# Fitting a minibinder to the helices of FlgN

The site on flagellar protein FlgN from a Clostridiales bacterium posed a problem of mixed chemistry. Its helices displayed aliphatic and aromatic side chains among many charged ones, so a binder had to cover nonpolar surface without stranding charges away from water. The starting design was a helical minibinder of 78 residues.

Target sequence: MNEEKRTLRDELNRLIEITTHKKQRLQVLHNMTRMQSAAIEQKDIDLLTGYIGEKQRHIDAIDELDQKFLSIYNEEIKAELDSGLFKDRNPEERQLFERLRDEISLIQDIIKEIYDLEKENSQKAKELMEDLKQRIRHIKTGKKGYSAYNKAYSYSDGIYIDQKK

Starting binder sequence: MSRKDIEELIERVKELVKEYPSSDDPDSRRFKALMKYLLKSAPFFLVDADFAEDEEEAEEVYEDAYEILEYILEALKI

Predicted starting complex, target first:
Amino acid sequence: MNEEKRTLRDELNRLIEITTHKKQRLQVLHNMTRMQSAAIEQKDIDLLTGYIGEKQRHIDAIDELDQKFLSIYNEEIKAELDSGLFKDRNPEERQLFERLRDEISLIQDIIKEIYDLEKENSQKAKELMEDLKQRIRHIKTGKKGYSAYNKAYSYSDGIYIDQKK
Amino acid sequence: MSRKDIEELIERVKELVKEYPSSDDPDSRRFKALMKYLLKSAPFFLVDADFAEDEEEAEEVYEDAYEILEYILEALKI
Repeated sequence: MNEEKRTLRDELNRLIEITTHKKQRLQVLHNMTRMQSAAIEQKDIDLLTGYIGEKQRHIDAIDELDQKFLSIYNEEIKAELDSGLFKDRNPEERQLFERLRDEISLIQDIIKEIYDLEKENSQKAKELMEDLKQRIRHIKTGKKGYSAYNKAYSYSDGIYIDQKK
Repeated sequence: MSRKDIEELIERVKELVKEYPSSDDPDSRRFKALMKYLLKSAPFFLVDADFAEDEEEAEEVYEDAYEILEYILEALKI
């Protein structure tokens, strides 16, 4: 493994680069979450579930970025913040601390927006599943000759919104 | 709400999410992905709090973290 540069400026720039990549992933994730909201409103279960795998790939990429961020952050940057020593740094380094702060704040705002939308989507998806279950029961009650249709509508095996054991 | 309270809650939630049963069906994968995402975001509120100018700003950040962590706990029904 090549030894990385160890200057405070280099570490700050690496953290800023990581946050920029994370922000890009979160913006894509936010858009997919909005598309899921639209899919729920259209009662399009195939479209709703079609985003699950792609969102997971972005979440996994964010996890890798976060592990790298925290490893670098905890080496020296956190101590600089806790002690206030960054305020005595030259103007260029102080600007990098401010930029990092701004990027983290933006990222946390996006995460909060995704969280709020995911919470809403989870409730709406739960209601959609219950509505579909009721409609399937009414079809079975009124149409005995449509057993193949009922088998195609057997969705309960694939969807769990609020899991508890 | 203190930083230590949030740190302890994060560790508790990590253990509970780790014990959550896994299934390969699409809805269980969506739910677990959501819980992992929410849990992963909580430590970054601690990083955000490190930049806080005063205790009031830090407390607002801790409240956001607590809200997310409590949602996870409620979803796991503990």

All structures and binding effects here are computed estimates that only experiments could confirm. Each candidate was made by mutating the binder serving as the current lead, then compared with it.

## The front of helix 2

Ser28 to Trp was predicted to be harmless but brought no gain. Neither side chain held a steady contact with FlgN, so the indole apparently found nothing to cover.

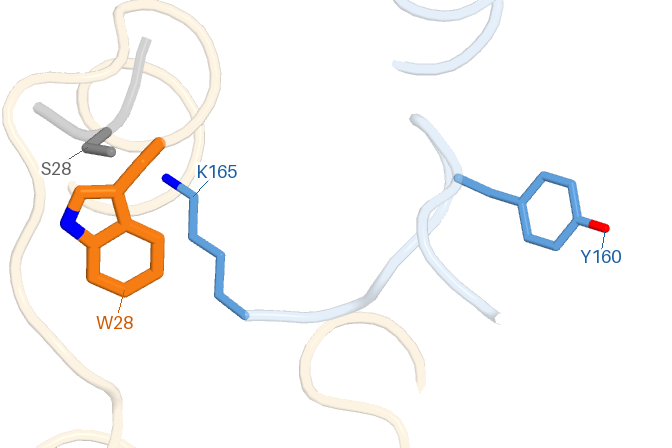
Ser28 to Trp, with the old side chain gray, the new one orange, and target Tyr160 and Lys165 blue. In every panel, a dashed line is a polar contact in that particular model; only those that persist from model to model count as bonds in the text.

Pro26 to His with Phe45 to Ser underperformed in silico. Histidine lost proline's contact with target Thr49, while serine hydrogen-bonded to target Gln108, where the phenyl ring had rested. The binder shifted and lost contacts with target Ile111 and Ile114. Reduced nonpolar burial may explain the result, though neither mutation was tested alone.

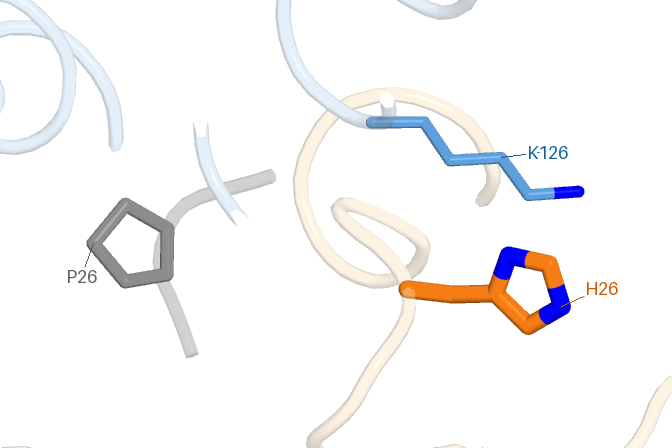
Pro26 to His with target Lys126, the old binder overlaid on the new pose.

With Arg29 to Phe and Ala33 to Leu, the modelled interaction stayed about level. Phenylalanine kept the contact with target Ile52, and leucine reached target Lys55, Gln56 and Ile59, which alanine had at most grazed. Losses elsewhere, including at target Ile111, may have offset this.

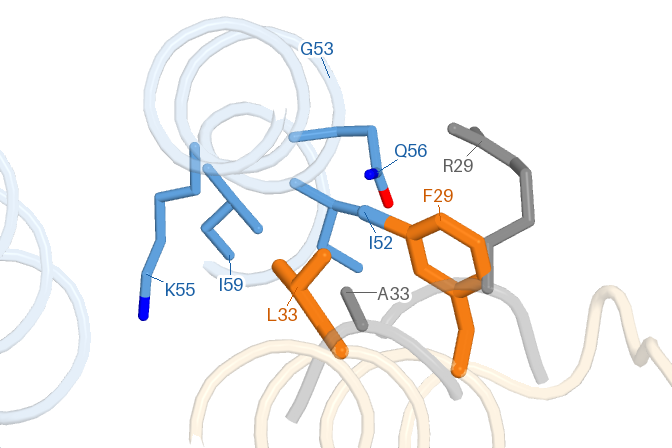
Arg29 to Phe and Ala33 to Leu with target Ile52, Lys55, Gln56 and Ile59.

Phe31 to Ile was predicted to be tolerated, without benefit. Neither residue engaged the target steadily, and the starting design remained the current lead.

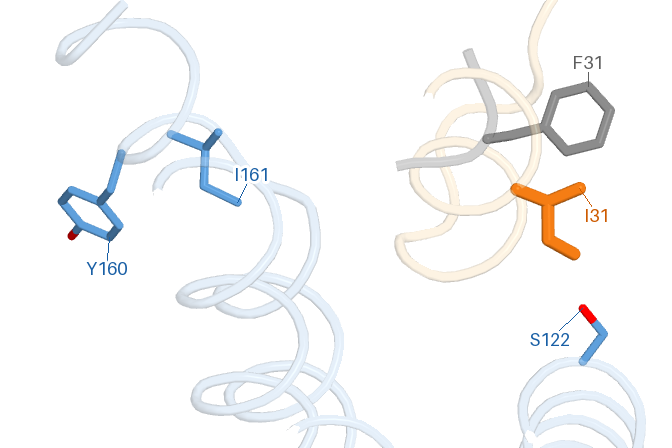
Phe31 to Ile with target Ser122, Tyr160 and Ile161.

## Around target Tyr115 and Ile52

Ile68 to Met, in helix 3, was predicted to improve binding and was carried forward. Both side chains lay against target Tyr115, but the pose shifted, bringing binder Tyr37 against target Ile62 and removing contacts at binder Pro26 and Arg29. Flexible, unbranched methionine may have settled more easily against the aromatic ring.

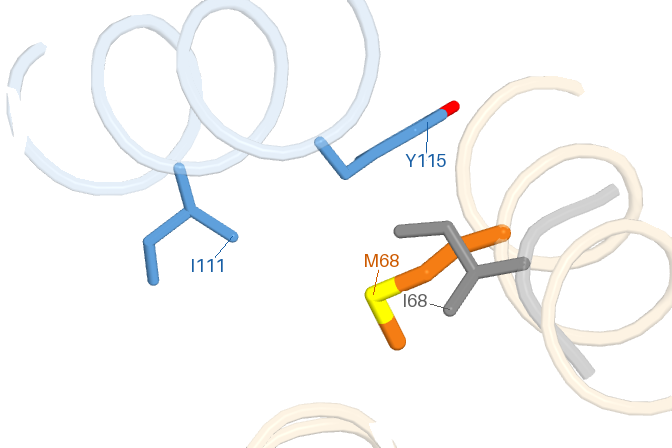
Ile68 to Met with target Ile111 and Tyr115.

The candidate combining Arg30 to Ile and Tyr37 to Leu outperformed the current lead in silico and replaced it. Arginine had touched target Ile52 and paired with Glu118, but sat near the like charge of Lys55. Isoleucine nestled among target Gln36, Leu48, Ile52, Glu118 and Ser122 as the binder shifted.

Leucine only brushed target Ile114, giving up tyrosine's contacts with Ile59 and Ile62 and its hydrogen bond to Asp66. Broader packing near the start of helix 2 may have compensated, but the two contributions were not separated.

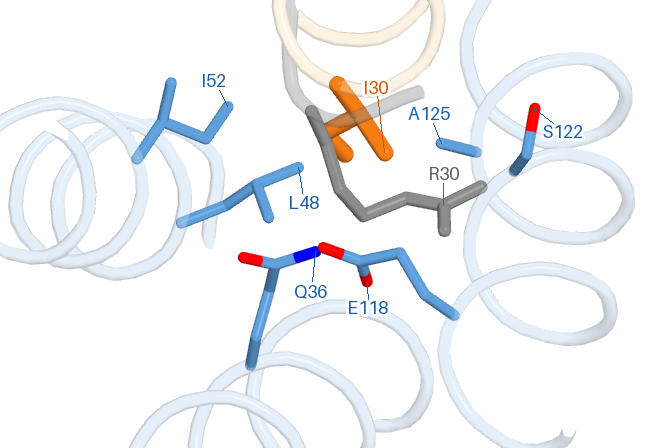
Arg30 to Ile with target Gln36, Leu48, Ile52, Glu118 and Ser122, the old binder overlaid on the new pose.

Asp25 to Pro with Ile30 to Val was predicted to be severely damaging. Proline removed a salt bridge from the binder's loop to target Lys133, and the shorter valine kept only target Ile52 from isoleucine's neighbours. Lost charge pairing, a stiffer loop or poorer filling could each have contributed.

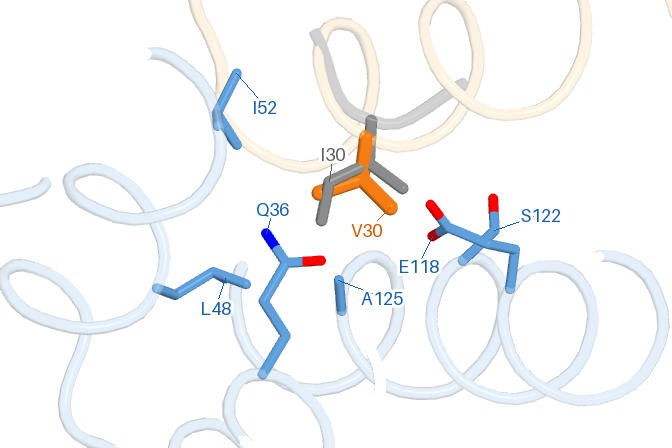
Ile30 to Val with target Gln36, Leu48, Ile52, Glu118 and Ser122.

## Along the length of helix 2

The modelled interaction got stronger with Ala33 to Val and Asp48 to Glu, and both were kept. Valine met target Lys55 and Ile59 where alanine had hardly reached the surface. Glutamate exchanged aspartate's salt bridge to target Arg101 for contact with Ile104 and Gln108, and binder Leu37 settled against target Ile114. The extra carbon at either mutated position plausibly closed a gap.

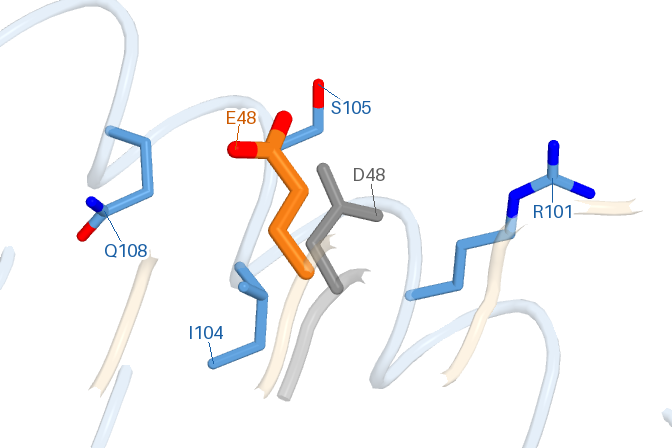
Asp48 to Glu with target Arg101, Ile104, Ser105 and Gln108.

Asp50 to Glu made little difference in silico and was set aside. Both acids hydrogen-bonded to target Tyr73 and paired with Lys78 while lying near the negative Asp82, so the longer chain preserved much the same chemistry.

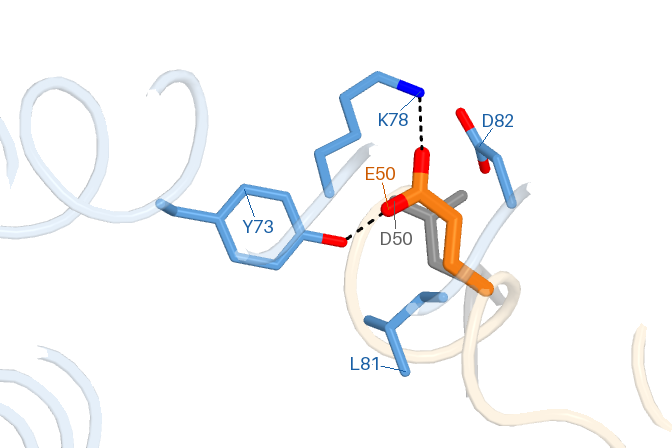
Asp50 to Glu with target Tyr73, Lys78, Leu81 and Asp82.

Val47 to Asn with Glu67 to Phe was predicted to impair binding greatly, and the binder could no longer be placed reliably. Valine had sat among target Phe69, Tyr73 and Ile104, whereas glutamate had only skimmed target Tyr115 and Lys119. Burying a polar amide in that hydrophobic cluster was a plausible cause, although the new phenylalanine could not be excluded.

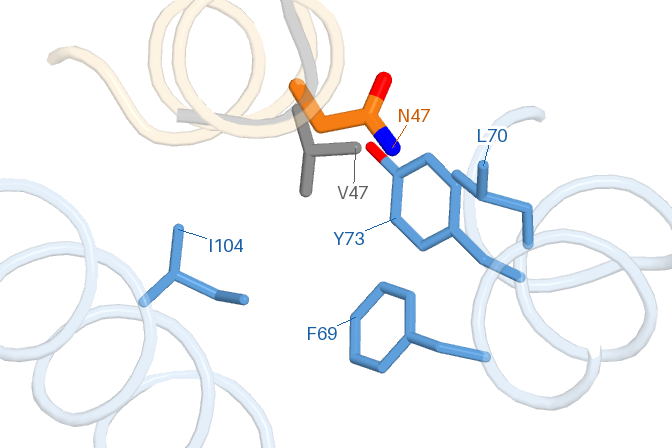
Val47 to Asn with target Phe69, Leu70, Tyr73 and Ile104, the variant overlaid on the earlier pose.

Lys40 to Glu was predicted to be tolerated, leaving the current lead in place. The salt bridge to target Asp63 vanished, and in a different pose glutamate touched target Leu70 near the like charge of Asp66. These contacts did not explain why the reversal cost so little.

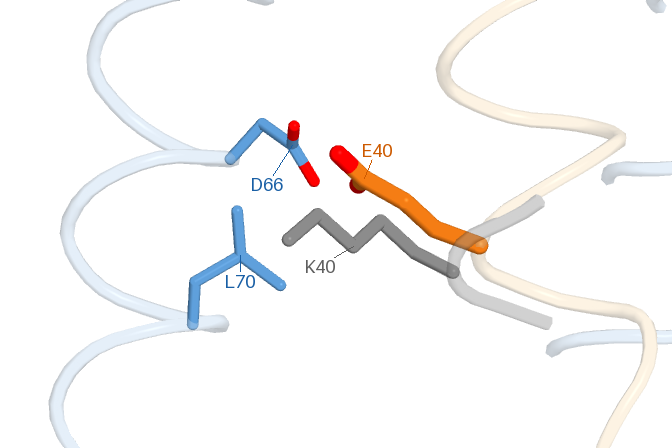
Lys40 to Glu with target Asp66 and Leu70, the old binder overlaid on the new pose.

Leu37 to Phe left the modelled interaction essentially unchanged and was not retained. Leucine had touched only target Ile114, while the ring also reached Leu26, Leu29, Ile59 and Ile111. This pocket had room for an aromatic group, but more contact brought no predicted reward.

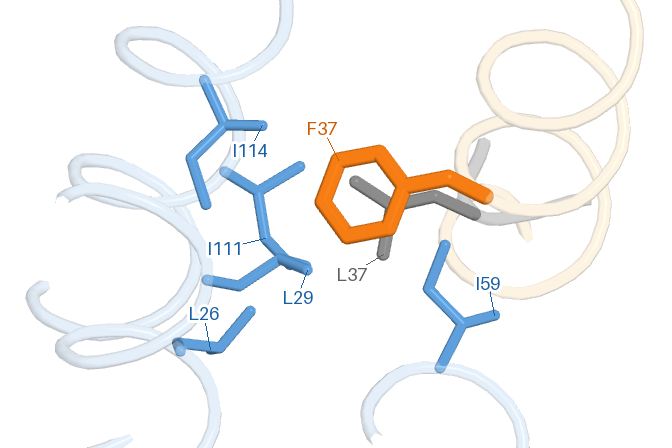
Leu37 to Phe with target Leu26, Leu29, Ile59, Ile111 and Ile114.

Ile30 to Arg, a reversion, roughly matched the current lead in silico, so isoleucine stayed. Arginine lost target Leu48 and Asn121 but kept Ile52, paired with Glu118 and hydrogen-bonded to Ser122. Polar bonds apparently could substitute for packing, which cautioned against crediting isoleucine alone for the earlier gain.

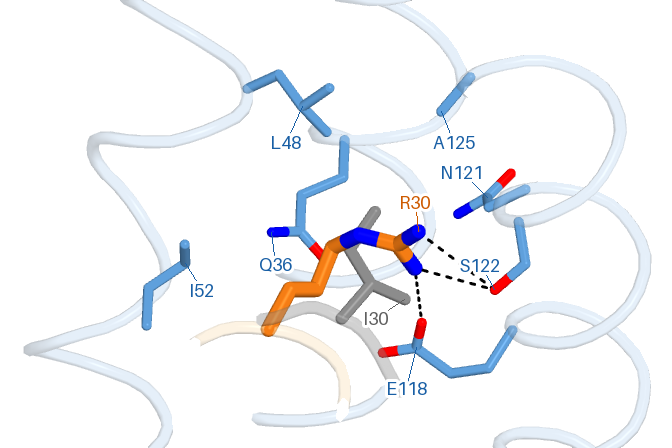
Ile30 to Arg with target Leu48, Ile52, Glu118, Asn121 and Ser122.

## Around target Lys78 and Leu81

Arg3 to Gln, in helix 1, was predicted to be harmless, with no advantage to carry forward. It removed a positive charge near target Lys78 and made no lasting contact, suggesting that any repulsion there had been minor.

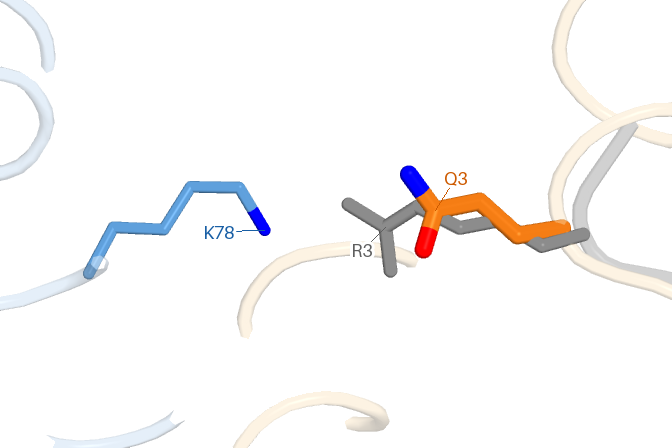
Arg3 to Gln with target Lys78.

With Leu37 to Gln and Asp50 to Tyr, the modelled interaction got weaker. In a different pose, glutamine left target Ile114 and hydrogen-bonded to Lys22 and Asp66. Tyrosine abandoned aspartate's bonds to target Tyr73 and Lys78, instead contacting Leu81, Leu85 and Phe86 and bonding to the Leu85 backbone. The new contacts seemingly failed to repay the losses, and either mutation could have been responsible.

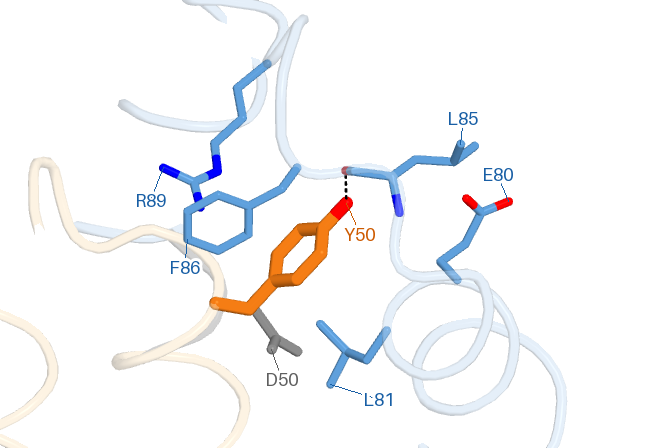
Asp50 to Tyr with target Leu81, Leu85 and Phe86, the old binder overlaid on the new pose.

Phe51 to Trp with Glu57 to Asp was predicted to be neutral and was not adopted. Tryptophan covered target Leu81, Phe97, Leu100 and Arg101, just as phenylalanine had, while the shorter acid lost its salt bridge to Arg101. Either both mutations mattered little or their effects cancelled.

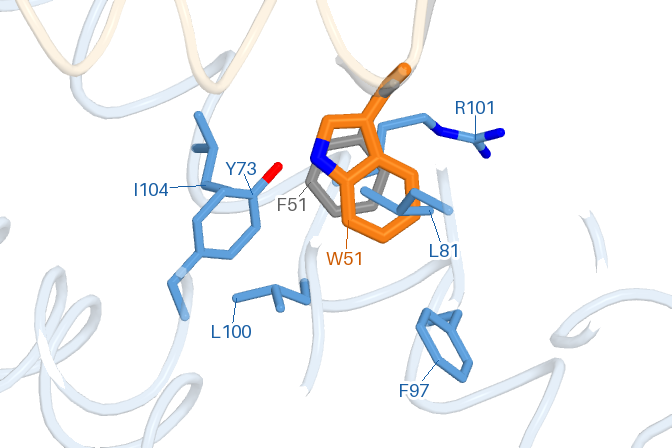
Phe51 to Trp with target Leu81, Phe97, Leu100 and Arg101.

## Helix 3 and target Ser122

Ala75 to Arg was predicted to be advantageous and was kept. Alanine had made no steady contact, whereas arginine reached across to hydrogen-bond with target Ser122. Binder Asp27 also gained a backbone hydrogen bond to that serine, and binder Ile30 regained target Glu118. The long side chain may have helped secure helices 2 and 3 against the same patch.

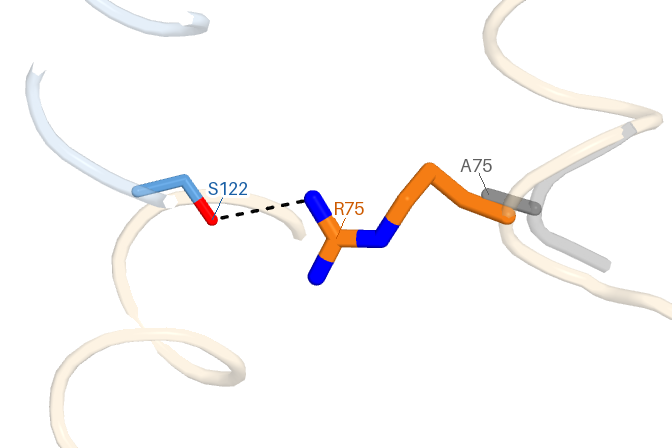
Ala75 to Arg with target Ser122.

## What FlgN wants from a binder

The best design carried Arg30 to Ile, Ala33 to Val, Tyr37 to Leu, Asp48 to Glu, Ile68 to Met and Ala75 to Arg. It far outperformed the starting design in silico, with a confidently predicted interface.

Final binder sequence: MSRKDIEELIERVKELVKEYPSSDDPDSRIFKVLMKLLLKSAPFFLVEADFAEDEEEAEEVYEDAYEMLEYILERLKI

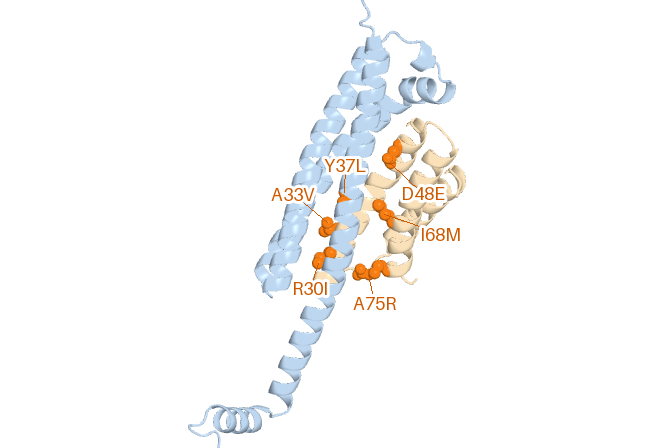
The final complex, with the target pale blue, the binder pale orange and the mutated side chains as orange spheres.

The predictions favored a largely nonpolar face on binder helix 2, with Val33 against target Ile59, Leu or Phe at 37 against target Ile114, Phe44 and Val47 against target Phe69 and Ile104, and an aromatic residue at 51 beside target Leu81. Binder position 30 accepted Ile or Arg. Around this face they favored Glu48, introduced alongside Val33, and an acid at 50 facing target Tyr73 and Lys78. The clearest individual gains came on binder helix 3, from flexible Met68 against target Tyr115 and the long hydrogen-bond donor Arg75 reaching target Ser122.

The predictions disfavored candidates that put polar residues at binder positions 37, 45 or 47, or combined Pro25 with a smaller residue at 30, although each warning came from paired mutations. Extra bulk alone at 28 or 37 offered no predicted benefit.